# Designing a helical minibinder against a lipoyl-binding domain: a residue-by-residue walk

The target is a lipoyl-binding domain-containing protein from Alkalihalophilus, and the binder is a 94-residue minibinder.

Target sequence: MRMVREISSPCNGYIKNILVNRDDYVYEWQVLMMVQNETGESIPIHLSSSGYIDSLKVNIDKYIEKDTLIGHLVEDTLPCGSD

Starting binder sequence: SEDERLAREVIERVIKSPKEREKLINFFKSDPEARSMLVDHVREAPFMSKKGIGSESFAEKIMILAKAKGVDDILIARFLNNLLKFLREIFFHQ

A model of the two together, with the target as the first chain:
């Protein structure tokens, strides 16, 4: 069984870089994007789940708020997550 | 040292650009804590689960150390992503 996970921002800030594309397979804790927060720190966006990027709804330099929806991941399930 | 040699070998396998390799090699040469973390992570990888190779704390700590030394955060993020992929391929055939 597969679940769709929302990808959201951990902080307020601007999208600094996008390191993945739609349909890419990604691993747990892989860095998907970088957000520059209001103090100038670069904060990685990553998830505890692996799977395929279903959508990305942001572009570089877009301002986003904490918990803003950025995209979706189609999650691998156990035991299939070992693949 | 052996740790410096291992770190260089890992960097050369996961980053293709000579300029970017040199920046990362110099970072890990200049920061013993970051170098030790990298080497330990690589050495422990065969004993981790396929899902366990990724680590929030490893990635976050390395990025903090790299920022303190002025290393481009996008470069270090790409290195960490490529390292994760490399370790999964070598030890878990993904």

Every structure and binding effect below is computed, not measured, and any of them could be mistaken.

## The loop at Lys50 and Lys51

Step 1 is the mutation Lys50 to Thr, made on the starting design, which serves as the first baseline. Computed binding stays level, and the baseline is kept. Lys50 sits in a loop of the binder and has no steady contact with the target. Thr50 is shorter and uncharged, and it manages only a faint touch on the target's Glu28. A side chain that contributes little before and little after gives the prediction not much to respond to, which probably explains the flat result.

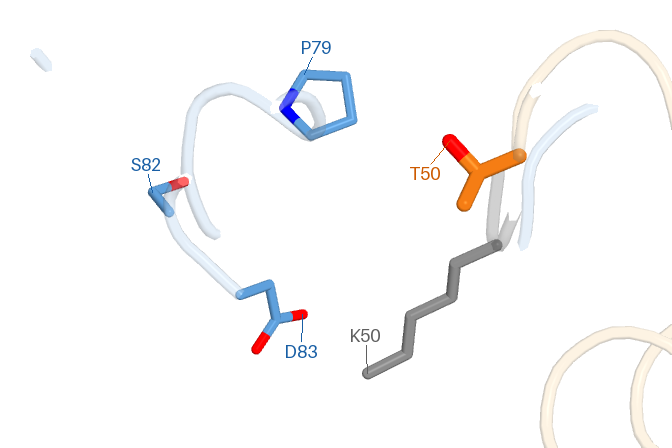
Close-up of Lys50 to Thr, with the old side chain in gray, the new one in orange, and target residues Pro79, Ser82 and Asp83 in blue. Throughout, dashed lines are the polar contacts of just the one model drawn; the description keeps to bonds found in a majority of the models.

Step 2 brings three mutations at once: Lys50 to Glu, Gly54 to Asp and Glu60 to Gln. Computed binding goes down, so the baseline stands. In the baseline, Gly54, in the same loop, lightly touches the target's Glu28 and Trp29, while Glu60, on helix 4, brushes the target's His46. With all three changes in place, the model no longer settles on a trustworthy pose, so there are no new contacts to read. Two of the mutations add negative charge in a loop that runs close to the target's Glu28, and like charges repel, which may be part of the problem. The step can't say which of the three matters most.

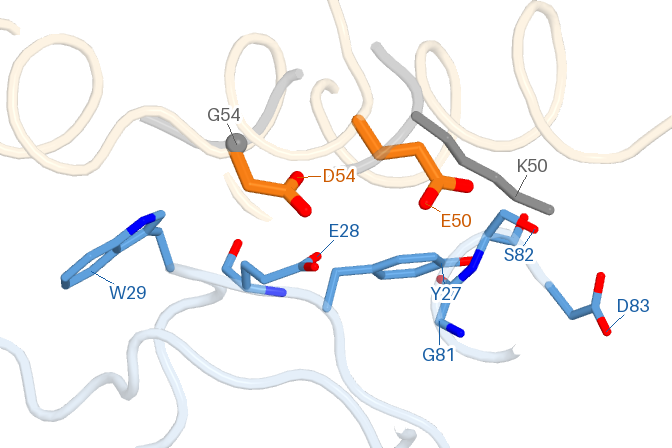
Close-up of Gly54 to Asp and Lys50 to Glu, laid onto the earlier design's pose, with target residues Tyr27, Glu28, Trp29, Gly81, Ser82 and Asp83.

Step 3 is Lys51 to Ser. Computed binding is essentially unchanged, and the baseline carries on. Lys51 only grazes the target's Glu28, and the smaller, neutral Ser51 does the same. Losing the positive charge appears to cost little here, presumably because the lysine isn't firmly engaged to begin with.

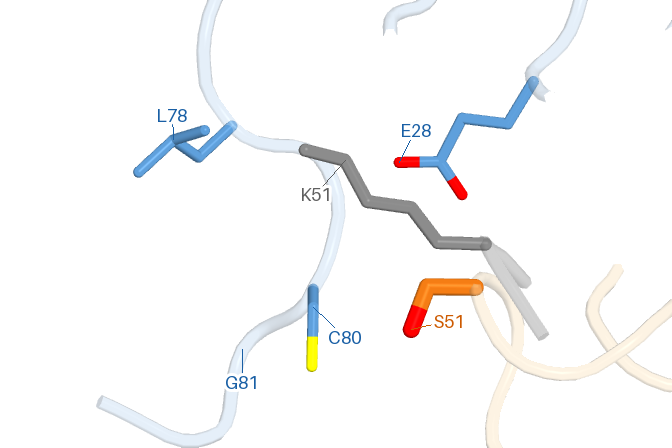
Close-up of Lys51 to Ser, with target residues Glu28, Leu78, Cys80 and Gly81.

Step 4 puts an acid at the same position, Lys51 to Asp. Computed binding goes down, and the mutation is dropped. The light touch on the target's Glu28 is gone, along with any reliable pose. Serine is tolerated here and aspartate isn't, so the likely issue is the new negative charge facing Glu28 rather than the loss of the lysine as such.

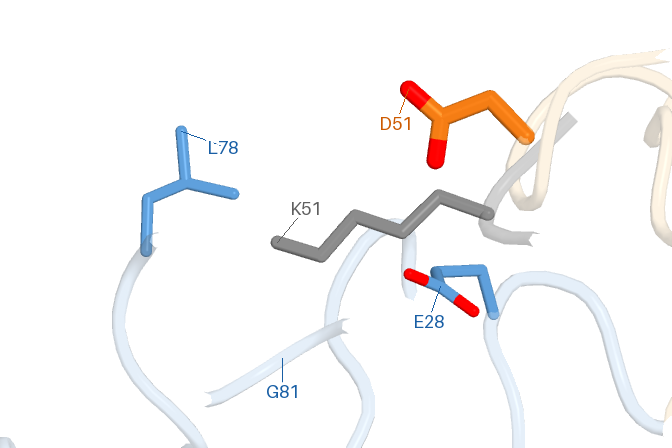
Close-up of Lys51 to Asp, laid onto the earlier design's pose, with target residues Glu28, Leu78 and Gly81.

## Asp73 on helix 5, by the target's Lys16 and Ser42

Step 5 is Asp73 to Thr, and it takes computed binding down; the baseline is unchanged. Asp73 is a busy residue. It forms a salt bridge with the target's Lys16, and it both hydrogen-bonds to and packs against the target's Ser42. With Thr73 the prediction finds no dependable pose. Threonine can still hydrogen-bond, but it has no charge to pair with Lys16, and in this background that loss is a reasonable suspect.

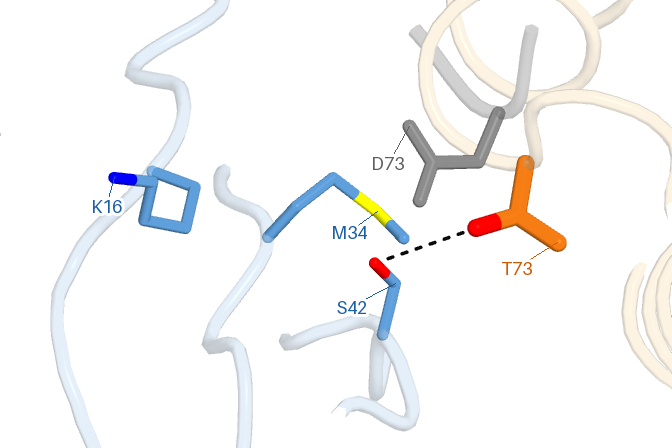
Close-up of Asp73 to Thr, with target residues Lys16, Met34 and Ser42.

Step 6 combines Lys51 to Gln, Asp73 to Glu and Ala77 to Asp. Computed binding drops again, and none of the three is kept. Ala77, one helical turn along from Asp73, packs against the target's Val31 in the baseline. No reliable pose survives the combination. Glu73 keeps the negative charge, so charge at that position can't be the whole story. Asp77 sets a charged group where a small nonpolar one met a valine, which looks unfavorable, but the three effects can't be separated.

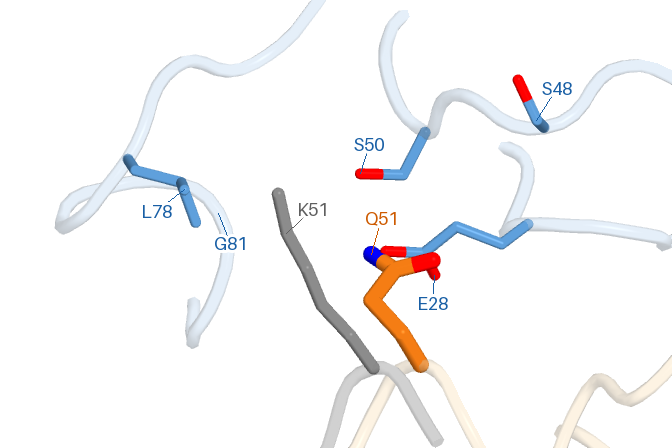
Close-up of Lys51 to Gln, laid onto the earlier design's pose, with target residues Glu28, Ser48, Ser50, Leu78 and Gly81.

## Helix 4 and the loop leading into it

Step 7 is Met63 to Phe. Computed binding goes up, and Phe63 becomes part of the new baseline. Met63 lies on helix 4 and packs on the target's Met34 and Pro44. Phe63 keeps both contacts and adds the target's Val31, while the binder's Ile74, over on helix 5, now packs on Met34 too. A larger, aromatic side chain plausibly fills this nonpolar patch more fully.

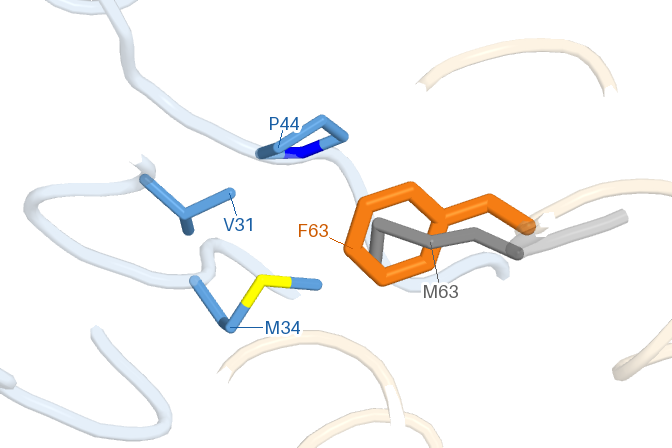
Close-up of Met63 to Phe, with target residues Val31, Met34 and Pro44.

Step 8 is Gly54 to Lys, made on the Phe63 baseline. Computed binding falls, and glycine stays. Gly54 only skims the target's Glu28 and Trp29, and the lysine version yields no pose worth trusting. A positive charge near Glu28 might sound attractive, yet it doesn't rescue the design. Glycine has no side chain at all, so a long one may simply be too big for this spot.

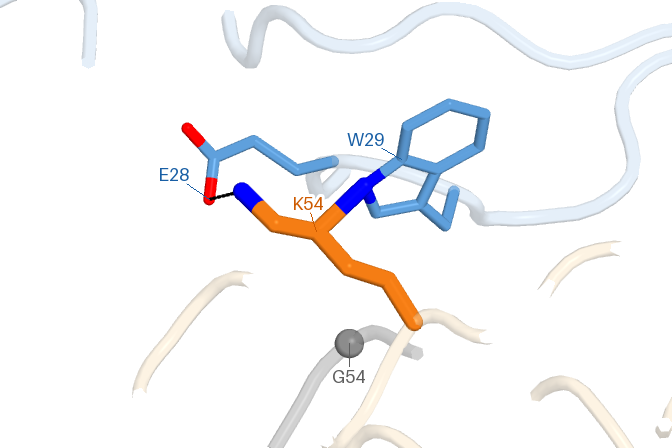
Close-up of Gly54 to Lys, with target residues Glu28 and Trp29.

Step 9 is Ala59 to Asn, and computed binding goes up by a wide margin. Asn59 joins Phe63 in the baseline. Ala59, on helix 4, makes no steady contact with the target. The asparagine side chain hydrogen-bonds to the backbone of the target's Trp29, and it also hydrogen-bonds to and packs on the target's His46. Alanine's side chain can't hydrogen-bond, so a small polar group that reaches two partners is a likely source of the gain.

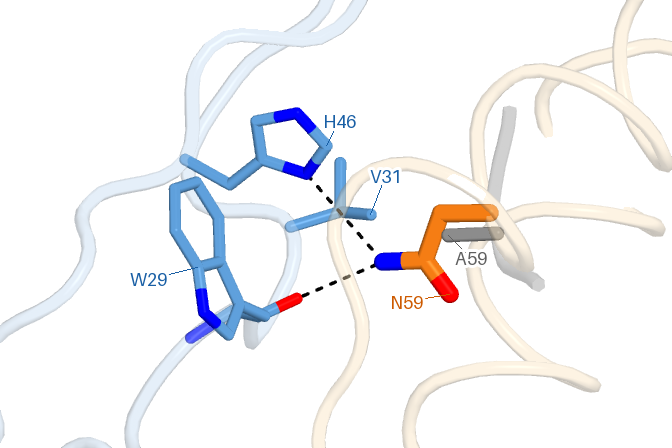
Close-up of Ala59 to Asn, with target residues Trp29, Val31 and His46.

Step 10 is Glu56 to Asp. Computed binding goes down, and the baseline holds. Glu56, on helix 4, packs on the target's Trp29. Asp56 still does, and it picks up the target's His46 as well. On contacts alone this should look no worse, so they don't explain the drop.

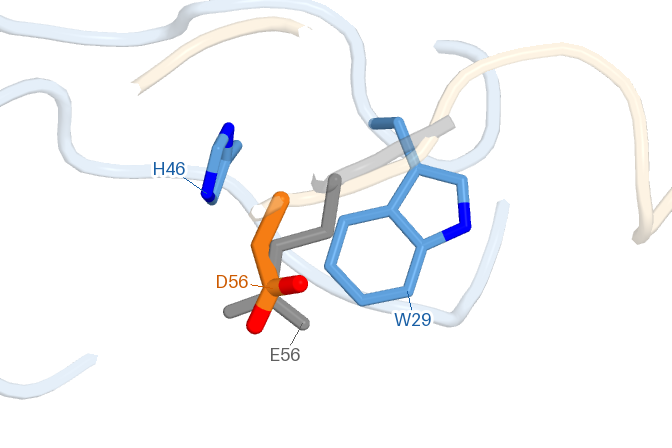
Close-up of Glu56 to Asp, with target residues Trp29 and His46.

Step 11 tries Glu56 to Lys at the same place. Computed binding comes out about even, so the baseline doesn't move. Lys56 packs on Trp29 just as the glutamate does. Around it, the binder's Glu60 now packs on the target's His46, and the binder's Ile74 and Ala77 reach the target's Leu19. Reversing the charge is evidently tolerated, perhaps because the contact with Trp29 relies more on side-chain length than on charge.

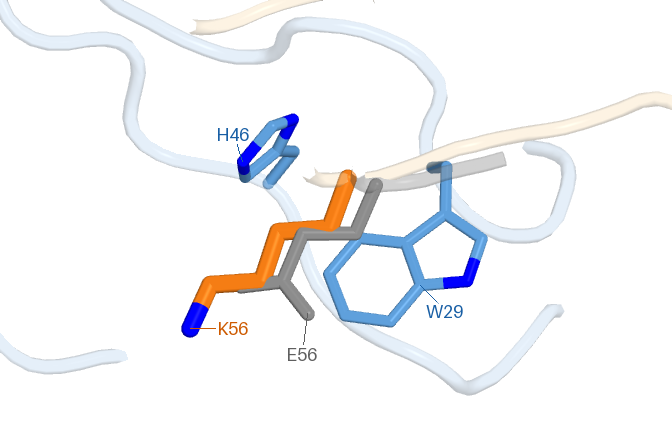
Close-up of Glu56 to Lys, with target residues Trp29 and His46.

Step 12 is Lys67 to Glu. Computed binding goes down sharply, and the mutation is rejected. Lys67, further along helix 4, lightly touches the target's Gly40 and Glu41. With Glu67, no dependable pose remains. Swapping a positive charge for a negative one beside Glu41 suggests repulsion, at least while the rest of the baseline stays as it is.

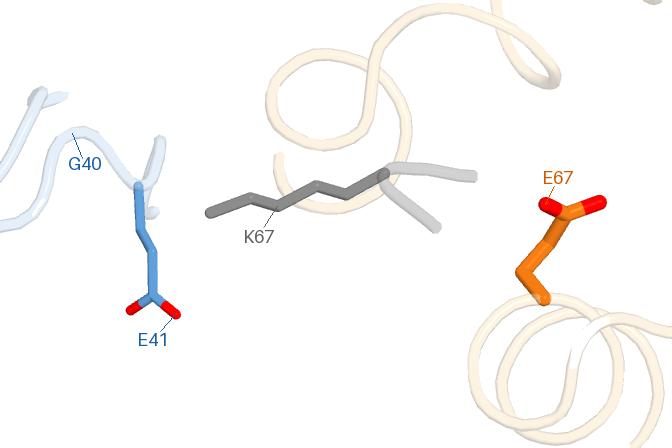
Close-up of Lys67 to Glu, laid onto the earlier design's pose, with target residues Gly40 and Glu41.

## Ile74 on helix 5

Step 13 is Ile74 to Val. Computed binding barely shifts, and isoleucine remains in the baseline. Ile74 packs on the target's Asn17 and Met34; Val74 keeps Asn17 and gives up Met34. Valine is slightly smaller but just as nonpolar, which fits so mild an effect.

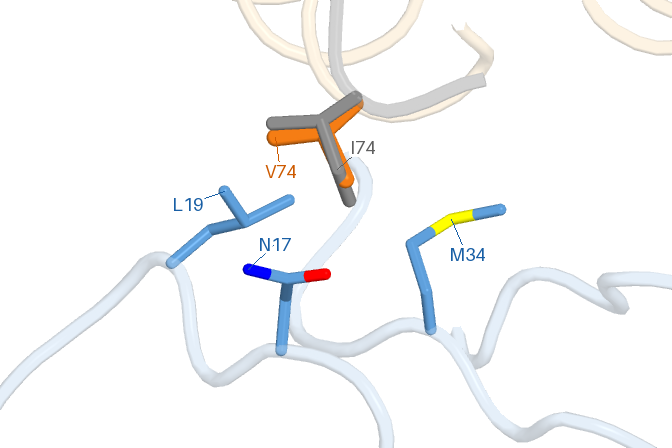
Close-up of Ile74 to Val, with target residues Asn17, Leu19 and Met34.

## Gly54 again, beside the target's Trp29

Step 14 is Gly54 to Arg, and computed binding drops steeply, leaving the baseline in place. Arg54 does gain something locally, since it packs on the target's Trp29 where glycine only skimmed it. Elsewhere, the binder's Lys51 stops packing on the target's Glu28, and Asn59 loses its hydrogen bond to His46. The large side chain may be pushing its neighbors out of good positions.

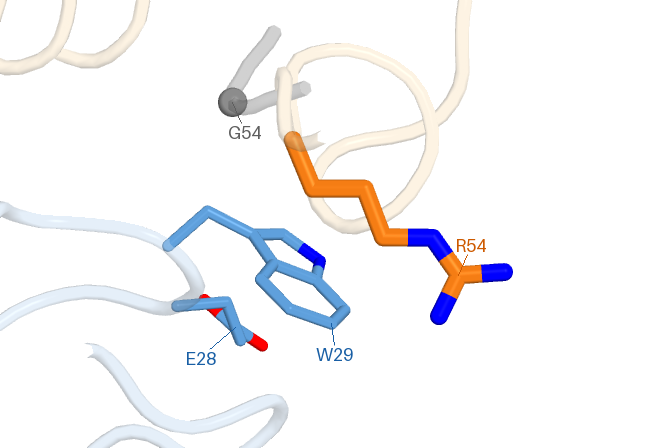
Close-up of Gly54 to Arg, with target residues Glu28 and Trp29.

Step 15 is Gly54 to Tyr. Computed binding again goes far down, with no change to the baseline. Tyr54 also packs on Trp29, and once more Asn59 loses its hydrogen bond to His46. Arginine is charged and tyrosine is aromatic, yet they fare alike, so bulk is the likelier common fault.

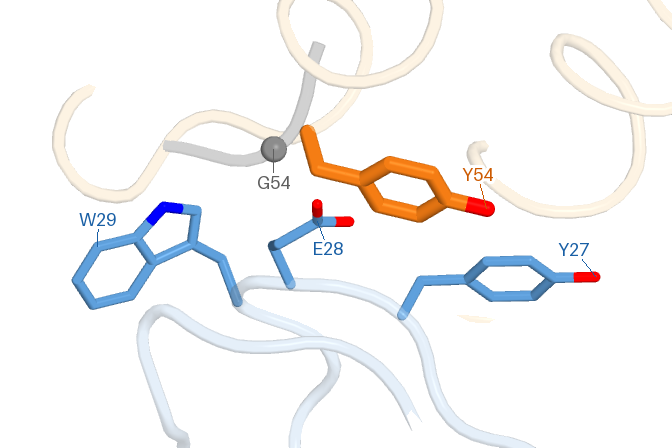
Close-up of Gly54 to Tyr, with target residues Tyr27, Glu28 and Trp29.

## Helices 4 and 5 together

Step 16 makes three mutations together: Glu56 to Lys, Lys67 to Glu and Asp73 to Ser. Computed binding goes up, and all three enter the baseline. Lys56 packs on the target's Trp29 as before. Glu67 now packs on the target's Glu41. Asp73 gives up its salt bridge with Lys16 and its packing on Met34 and Ser42, but Ser73 hydrogen-bonds to both Lys16 and Ser42. The binder's Glu60 gains packing on His46 and Ala77 gains Leu19, while Arg88 loses its salt bridge with the target's Glu28.

Lys56 alone was neutral and Glu67 alone was strongly unfavorable, so the gain belongs to the combination. Perhaps removing the negative charge of Asp73 makes another acid on this face easier to accept, but Ser73 is never tried by itself.

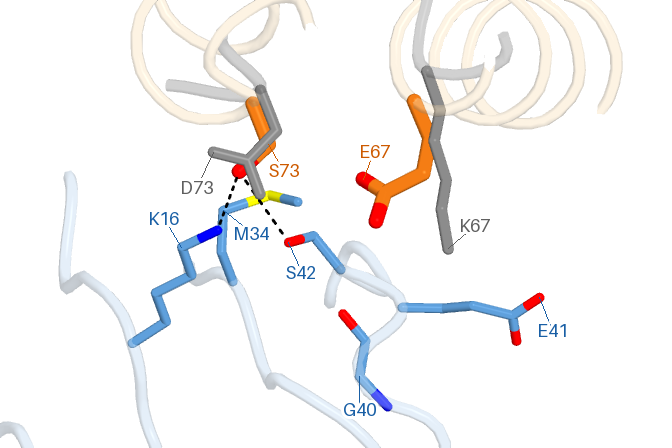
Close-up of Asp73 to Ser and Lys67 to Glu, with target residues Lys16, Met34, Gly40, Glu41 and Ser42.

Step 17 is Glu60 to His. Computed binding goes down, and glutamate stays. In this baseline Glu60 hydrogen-bonds to and packs on the target's His46. His60 has no steady contact with the target; Asn59 loses both its hydrogen bond to and its packing on His46, and Ala77 loses Leu19. An acid is probably a better partner for a histidine than a second histidine is.

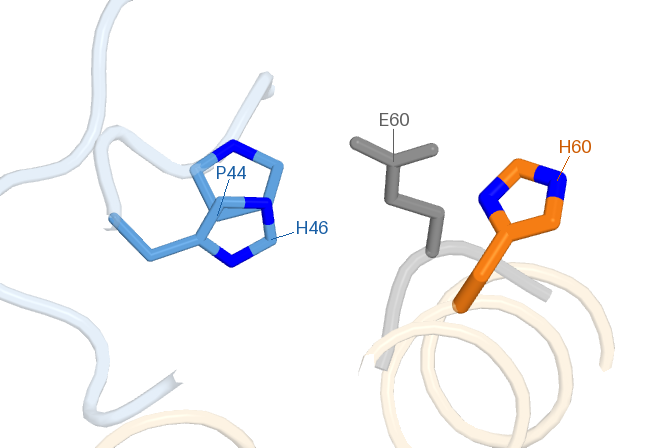
Close-up of Glu60 to His, with target residues Pro44 and His46.

## The whole interface

The best design overall is the one from step 16. It carries Lys56, Asn59, Phe63, Glu67 and Ser73, and its computed binding is far above that of the starting design.

Final binder sequence: SEDERLAREVIERVIKSPKEREKLINFFKSDPEARSMLVDHVREAPFMSKKGIGSKSFNEKIFILAEAKGVDSILIARFLNNLLKFLREIFFHQ

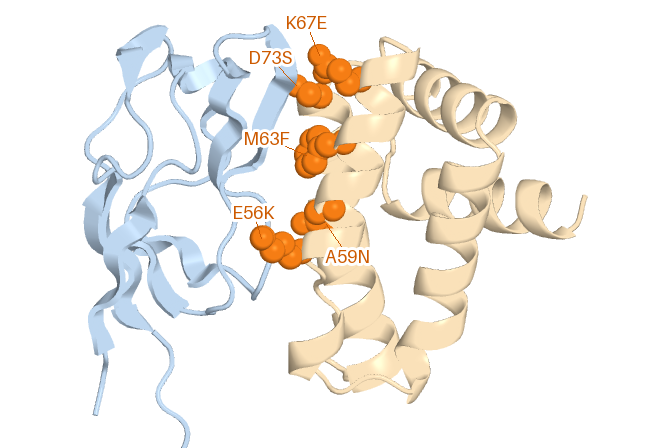
The whole final complex, with the target in pale blue, the binder in pale orange, and side chains that differ from the start as orange spheres.

## What this target wants from a binder

The predictions favor two neighboring helices with different jobs. On helix 4, position 59 wants a small polar side chain that can hydrogen-bond to the target's Trp29 backbone and His46, and position 60 favors glutamate facing His46. Position 63 favors a large aromatic against Val31, Met34 and Pro44. Position 56 accepts glutamate or lysine against Trp29, but not the shorter aspartate.

On helix 5, position 74 wants a nonpolar side chain, and isoleucine and valine do about equally well. Ala77 sits against Leu19, Val31 and Met34, so a small nonpolar residue seems suitable; its one replacement, aspartate, was tested only in company. Asn81, Leu84, Lys85 and Arg88 cover the stretch from Tyr27 to Val31 in the final model, but no mutation tests them.

Positions 67 and 73 are best treated as linked. Glu67 fails alone and Thr73 fails alone, yet Glu67 with Ser73 and Lys56 is favored.

The predictions advise against any side chain at position 54, where every replacement lowers computed binding, though aspartate was tried only alongside other changes. They also speak against an acid at position 51, near the target's Glu28. Extra contact is no guarantee either: Arg54 and Tyr54 both gain packing on Trp29 and still fare much worse.